# Mutating a nanobody against an archaeal HTH domain protein

The target is an HTH cro/C1-type domain-containing protein from a Thermoprotei archaeon.

Target sequence: MVRTRCELATKYVIPAVRALVASILVSKYGLTQVEAAKKMGTTQAAISYYLNSKRGFKAITILKKNREILKDIEDFTEAIYRENLSEEELAGALCRICRKIRDISEFKIY

Starting nanobody binder, numbered sequentially along the chain: DVQLQESGGGLVQAGGSLRLSCAASGSILRRSRRGWWRQAPGKEREFVARIYSKAVIALADSVKGRFTISIDSAENTLALQMNRLKPEDTAVYYCFAKPKKKYWGQGTQVTVSS

Backbone model:
Amino acid sequence: MVRTRCELATKYVIPAVRALVASILVSKYGLTQVEAAKKMGTTQAAISYYLNSKRGFKAITILKKNREILKDIEDFTEAIYRENLSEEELAGALCRICRKIRDISEFKIY
Amino acid sequence: DVQLQESGGGLVQAGGSLRLSCAASGSILRRSRRGWWRQAPGKEREFVARIYSKAVIALADSVKGRFTISIDSAENTLALQMNRLKPEDTAVYYCFAKPKKKYWGQGTQVTVSS
Repeated sequence: MVRTRCELATKYVIPAVRALVASILVSKYGLTQVEAAKKMGTTQAAISYYLNSKRGFKAITILKKNREILKDIEDFTEAIYRENLSEEELAGALCRICRKIRDISEFKIY
Repeated sequence: DVQLQESGGGLVQAGGSLRLSCAASGSILRRSRRGWWRQAPGKEREFVARIYSKAVIALADSVKGRFTISIDSAENTLALQMNRLKPEDTAVYYCFAKPKKKYWGQGTQVTVSS
């Protein structure tokens, strides 16, 4: 199990990534929130929270402007839809994306 | 049909490094489950590393922190960077890809001496 420093150090970023992934699963791949939760290895409540989070919305806007980050998130979402990722794969990918986001200057708040 | 070809194996001292590469005829490595498995003498083939994209990676616990899996920008070549090698890493390493059906390479021998 990975309890990531990304979650501790970048508390606004992980929820935004989860919200954007869930949004793409619903809008592009036609999943319900229940189906998206299953694919993400999380709960419908967590998905709904991320989709409606004010904190997540601000960070999502920044993420969508960075083409490399957005491509990583889109590829991650496709893998979630197509491959039935393990919990380790899901957590690992979230952590790697978060670390990359911390390296961009717009997210160096800490 | 479609073939996977490993390269980069060989003999190395413990603590050393090797880089394995896997090339495919055609583009079967693009946007598919790809990775490396290994088989030591007298043991079953075991998972080493898997990659779907630059962000979506899994590694076996025994190699975390020592091995890195990667793909090139065109996704035509799969690589396994192996650092701080141990005698326990001695095995035949197989490239694996599953776009629609399973493809395996013939394997490359990695031998780590004390």

All structures and mutational effects described here are computed, not measured.

## 1. S32Y

After S32Y in CDR1, the binder is predicted to bind about as before. Neither serine nor tyrosine makes steady contact with the target, so the larger side chain adds nothing evident. The starting design remains the incumbent, the best design so far.

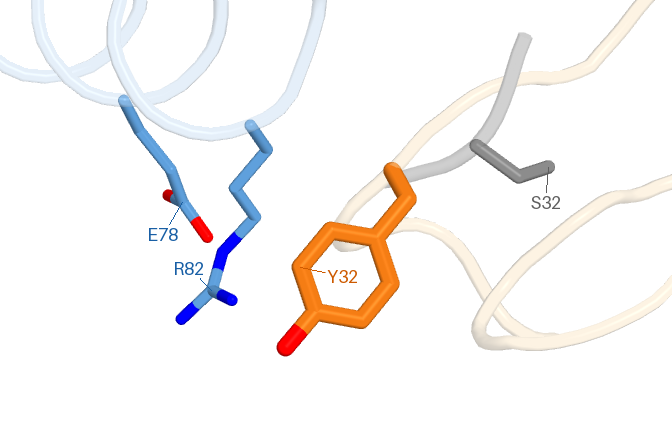
S32Y near target Glu78 and Arg82, with the old side chain gray, the new one orange and target residues blue. The close-ups each come from a single predicted structure, whose polar contacts are dashed; the text goes by what most predictions agree on, which may be fewer bonds.

## 2. R50N

Following R50N in CDR2, the target is predicted to be bound less well. Arg50 forms a salt bridge with target Glu89, which a short, neutral asparagine cannot replace. The variant has no reliable pose, suggesting that this charge pair helps anchor the binder. Arg50 stays.

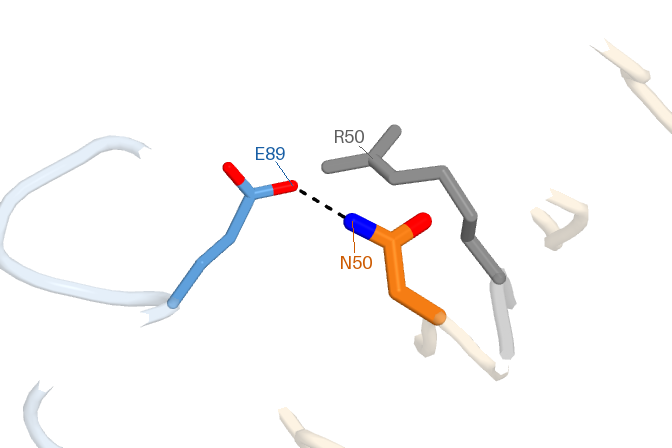
R50N beside target Glu89.

## 3. S53D

The CDR2 variant S53D is a weaker predicted binder than the incumbent. Ser53 rests against target Asp75, so aspartate would bring two negative charges together. Repulsion is a plausible cause, although the variant cannot be placed with confidence. The mutation is dropped.

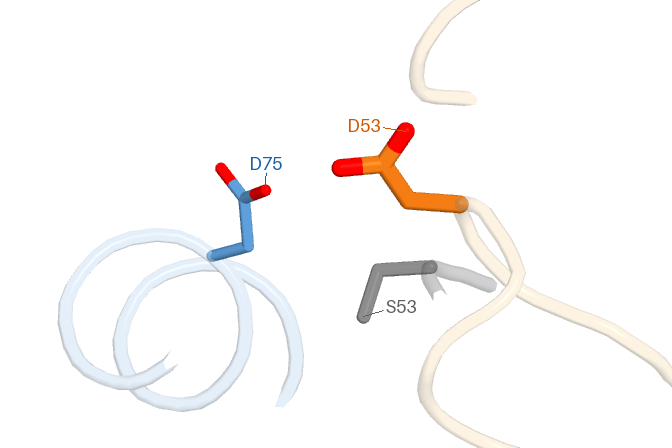
S53D beside target Asp75.

## 4. R31D and Y52H

The variant combining R31D in CDR1 with Y52H in CDR2 is predicted to lower affinity. Arg31, though near target Lys71, forms salt bridges with target Asp75 and Glu78, while Tyr52 lies against target Glu78, Ala79 and Glu83. Reversing a charge beside two acids is probably costly, but the pose is uncertain and the mutations' effects cannot be separated. Neither is kept.

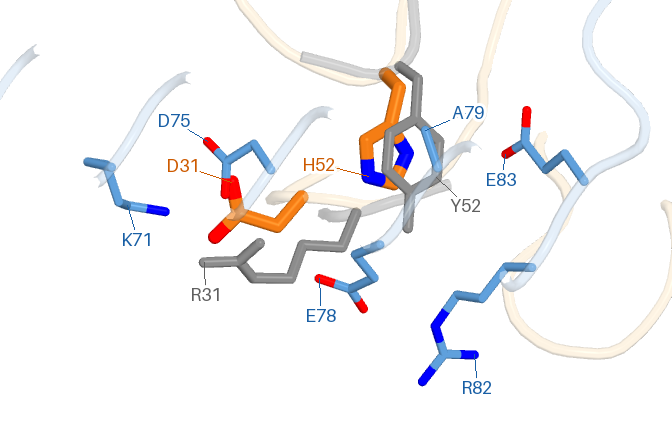
R31D and Y52H with target Lys71, Asp75, Glu78, Ala79, Arg82 and Glu83.

## 5. A58K

The predicted outcome for A58K in CDR2 is a gain in binding. Lysine, like alanine, packs against target Glu89, and binder Ala55 gains contact with target Ala93. No salt bridge appears for Lys58, but its length and positive charge may suit this acidic neighborhood. The variant becomes the incumbent.

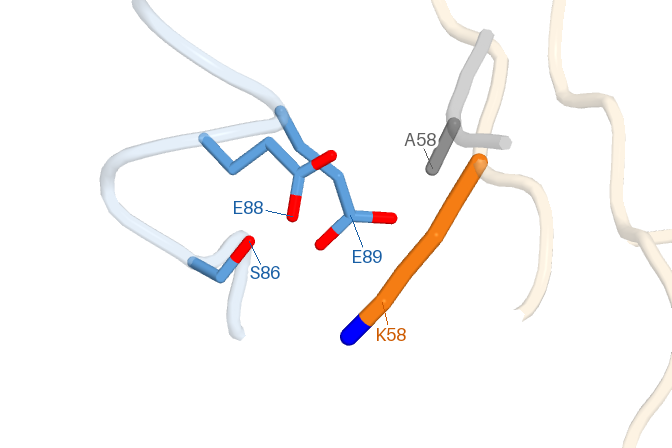
A58K with target Ser86, Glu88 and Glu89.

## 6. S53G

S53G strengthens predicted binding. Glycine only grazes target Asp75, against which serine was packed, and binder Tyr52 loses contact with target Glu83. These losses do not explain the gain. Together with S53D, the result suggests that the position benefits from minimal bulk or a more flexible backbone. Gly53 joins Lys58 in the incumbent.

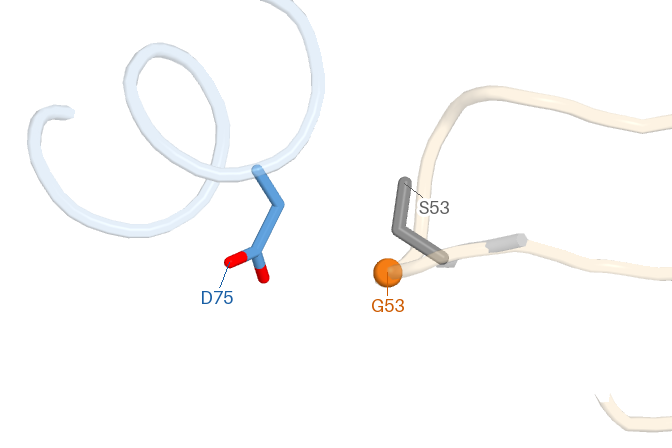
S53G beside target Asp75.

## 7. R33K and K98E

With R33K in CDR1 and K98E in CDR3, the binder is predicted to bind more tightly. Lys33 preserves the arginine's salt bridge to target Glu83, and binder position 98 has no steady target contact before or after. The contacts offer no explanation, and neither mutation can be credited alone. Both are carried forward.

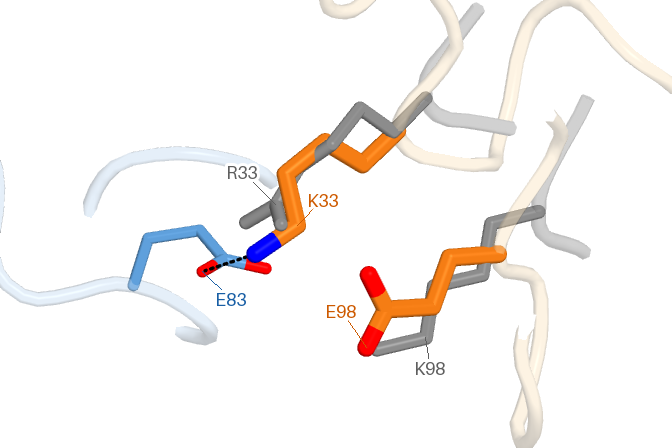
R33K and K98E, shown with target Glu83.

## 8. I57Y

Following I57Y in CDR2, the target is expected to be bound less well than by the incumbent. Tyr57 keeps isoleucine's packing against target Arg96 and adds a backbone hydrogen bond to it.

Other contacts rearrange, however. Binder Tyr52 gives up a hydrogen bond to target Glu78 while regaining Glu83, binder Val56 replaces Ala55 against target Ala93, and binder Asp61 approaches the like charge of target Glu88. The bulky ring may disturb how the loop sits. Ile57 stays.

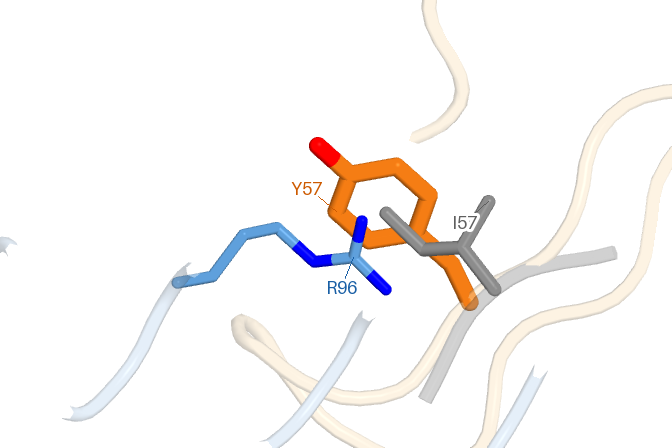
I57Y beside target Arg96.

## 9. R30Y and I57E

The variant pairing R30Y in CDR1 with I57E is a far weaker predicted binder. In the incumbent, Arg30 lies against target Lys71 and forms salt bridges with target Asp72 and Asp75, which tyrosine cannot make. Glu57 could in principle pair with target Arg96, but it replaces a hydrophobic contact. No dependable pose emerges, and either mutation could be responsible. Both are dropped.

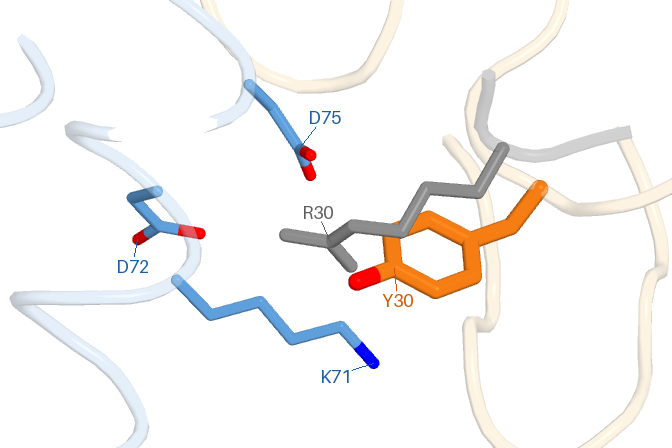
R30Y with target Lys71, Asp72 and Asp75, the variant overlaid on the earlier design's pose.

## 10. K33Y

K33Y is predicted to lower affinity. Tyrosine still touches target Glu83, but the salt bridge is gone, and a new contact between binder Tyr52 and target Asp75 does not compensate. Since both arginine and lysine form that bridge, positive charge is probably what matters here. Lys33 stays.

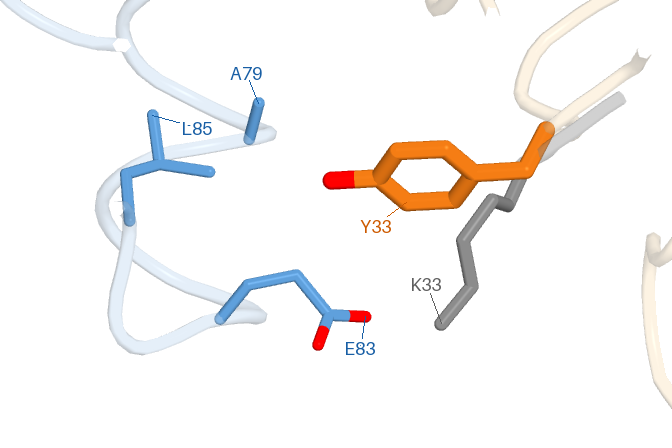
K33Y with target Ala79, Glu83 and Leu85.

## 11. Y52Q

The predicted outcome for Y52Q is a large loss. Tyr52 hydrogen-bonds to target Glu78 and packs against Glu78 and Ala79. Glutamine can also form hydrogen bonds, yet the variant finds no convincing pose, which hints that the ring's nonpolar surface is the more valuable feature. The incumbent stands.

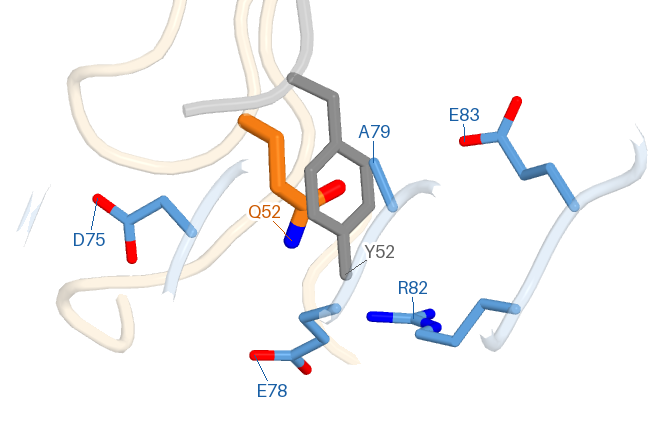
Y52Q with target Asp75, Glu78, Ala79, Arg82 and Glu83.

## 12. I57S

I57S weakens predicted binding. The packing against target Arg96 disappears and the binder shifts, leaving Ser57 only brushing target Glu89. Binder Arg31 and Lys33 lose their salt bridges to target Glu78 and Glu83, respectively, while binder Arg50 and Tyr52 engage Glu83 instead. Isoleucine's larger side chain seems to help hold the pose, and it is retained.

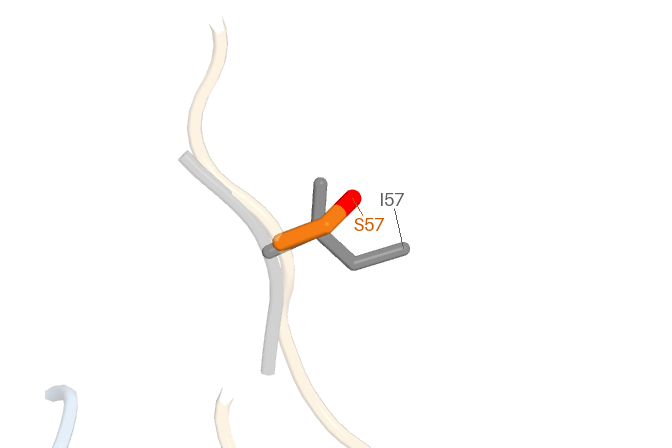
I57S, with the old binder overlaid on the new pose and no target residue close enough to be drawn.

## 13. Y52I

After Y52I, the binder is expected to bind more tightly. Isoleucine gives up the hydrogen bond and packing with target Glu78 and sits against target Ala79 and Glu83. A compact hydrophobic side chain probably fits well over the alanine's methyl group.

Elsewhere, binder Arg31 moves away from the like charge of target Lys28, while the binder's framework Glu75 comes near target Asp75. This variant becomes the incumbent.

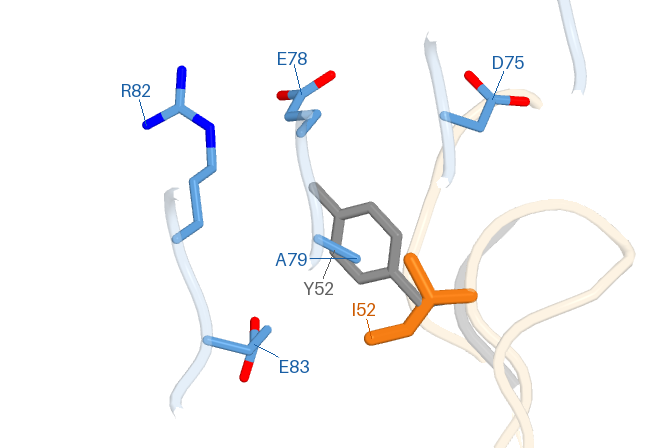
Y52I with target Asp75, Glu78, Ala79, Arg82 and Glu83.

## 14. I57T

Following I57T, the target is predicted to be bound far less well. Threonine keeps the packing against target Arg96 and adds a hydrogen bond, so the contacts alone do not account for the loss. It is branched like isoleucine but smaller and polar, suggesting that hydrophobic surface is worth more here than a hydrogen bond. Ile57 stays.

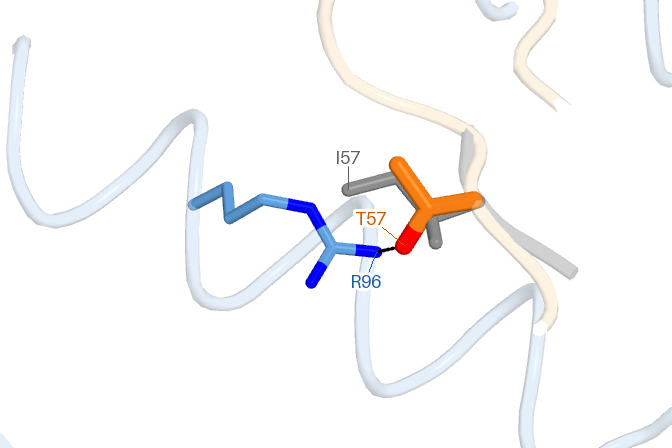
I57T beside target Arg96.

## 15. I57R

Variant I57R is a weaker predicted binder than the incumbent. Arg57 packs against target Arg96, placing two positive charges together. Salt bridges are reshuffled: binder Arg50 moves from target Glu89 to Glu83, and framework Lys64 and Glu75 lose target Glu88 and Lys71, respectively. New links from binder Arg31 to target Asp72 and from binder Lys58 to the backbone of target Asn84 apparently fail to offset this. The mutation is dropped.

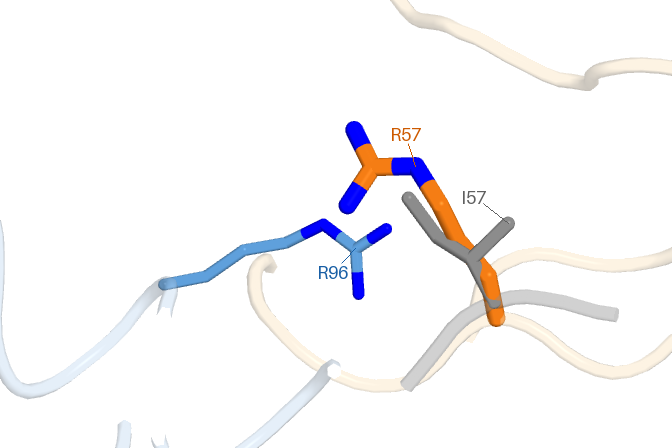
I57R beside target Arg96.

## 16. I52T

I52T is predicted to lower affinity sharply. Threonine loses isoleucine's packing against target Ala79 and Glu83 and makes no steady contact of its own. Binder Arg50 switches from target Glu89 to Glu83, and binder Lys58 takes over the bridge to Glu89. The smaller, polar side chain probably leaves the patch around Ala79 poorly covered. Ile52 stays.

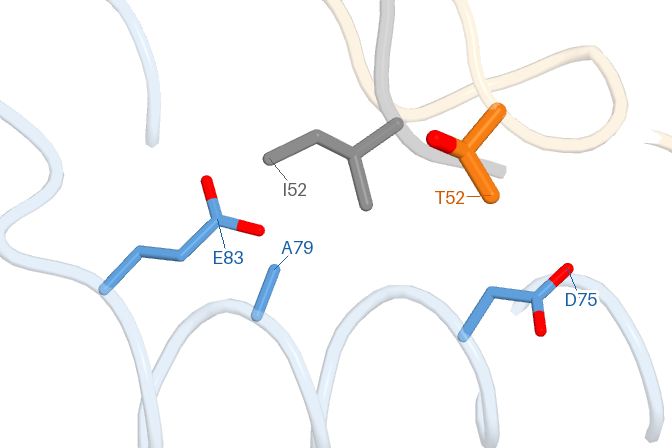
I52T with target Asp75, Ala79 and Glu83.

## 17. I52D

The predicted outcome for I52D is a large loss. Aspartate replaces hydrophobic packing with a negative charge close to target Glu83. Binder Arg50 and Lys58 rearrange as in I52T, and binder Ala55 and Val56 lose contact with target Ala93 and Leu85, respectively. Repulsion may contribute, but neutral glutamine and threonine also fare badly, so lost hydrophobic contact is the likelier common cause. The incumbent stands.

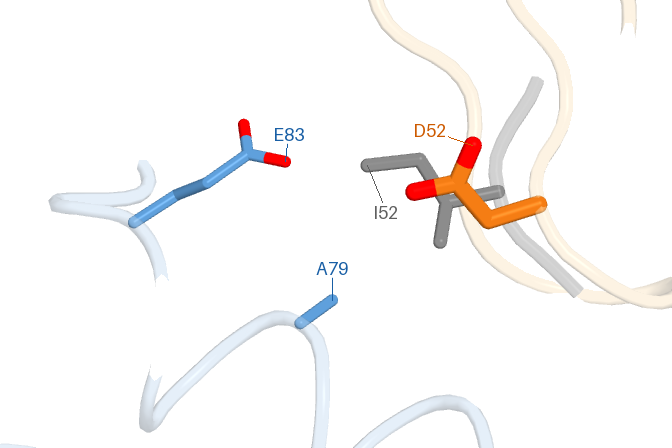
I52D with target Ala79 and Glu83.

## 18. R30S and S32Y

Together, R30S and S32Y leave predicted binding about unchanged. In the present incumbent, Arg30 has no steady target contact, and serine has none either. Unlike in the first variant, Tyr32 now packs against target Glu78, Ala79 and Arg82 and hydrogen-bonds to Glu83. Meanwhile, binder Glu75 loses both its salt bridge to target Lys71 and its unfavorable proximity to target Asp75. Gains and losses may cancel, and neither mutation is kept.

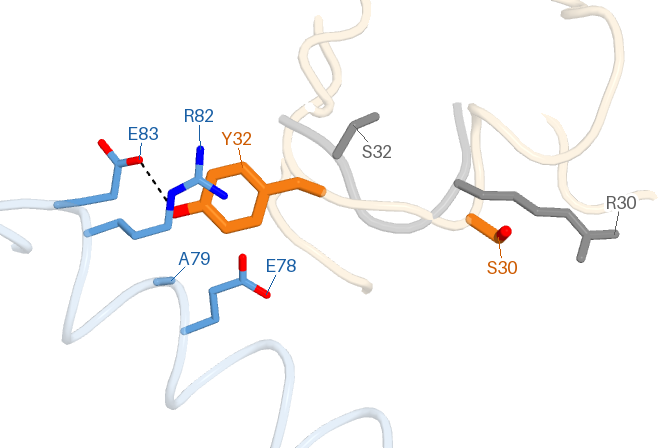
R30S and S32Y with target Glu78, Ala79, Arg82 and Glu83.

## The final design and the target's preferences

The best design is the incumbent established by variant 13, carrying R33K, Y52I, S53G, A58K and K98E. It is predicted to bind far better than the starting nanobody, although its modelled interface is only moderately certain.

Final sequence: DVQLQESGGGLVQAGGSLRLSCAASGSILRRSKRGWWRQAPGKEREFVARIIGKAVIKLADSVKGRFTISIDSAENTLALQMNRLKPEDTAVYYCFAEPKKKYWGQGTQVTVSS

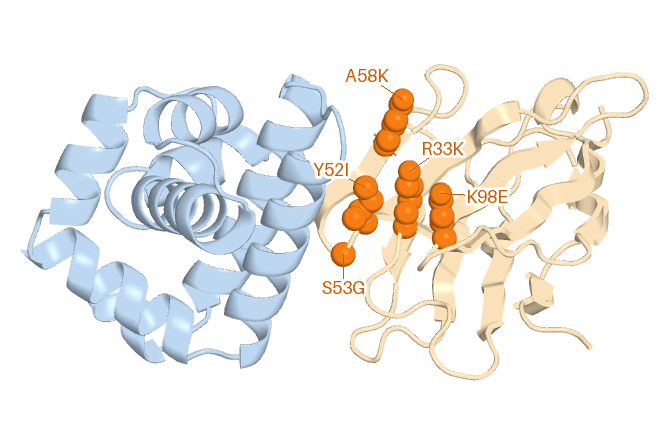
The final complex, with the target pale blue, the binder pale orange and side chains that differ from the start as orange spheres.

The predictions favor a hydrophobic CDR2 surrounded by positive charges. Binder Ile52 covers target Ala79 and Glu83, Ala55 meets Ala93 and Ile97, Val56 meets Phe76 and Leu85, and Ile57 lies against Arg96. Isoleucine is the best residue tried at both 52 and 57, and glycine the best at 53. Positions 55 and 56 remain untested.

Around this core, the predictions favor basic side chains facing the target's acids. Binder Arg31 pairs with target Asp75, Lys33 with Glu83 and Arg50 with Glu89, against which Lys58 also packs. In the framework, binder Lys64 and Glu75 form salt bridges with target Glu88 and Lys71, respectively.

The changes to avoid, by these predictions, are small polar or charged residues at binder positions 52 and 57, tyrosine at 57, an acid at 53, and loss of positive charge at 33 or 50. An added hydrogen bond is not enough to justify a mutation, especially when it costs well-fitted hydrophobic surface.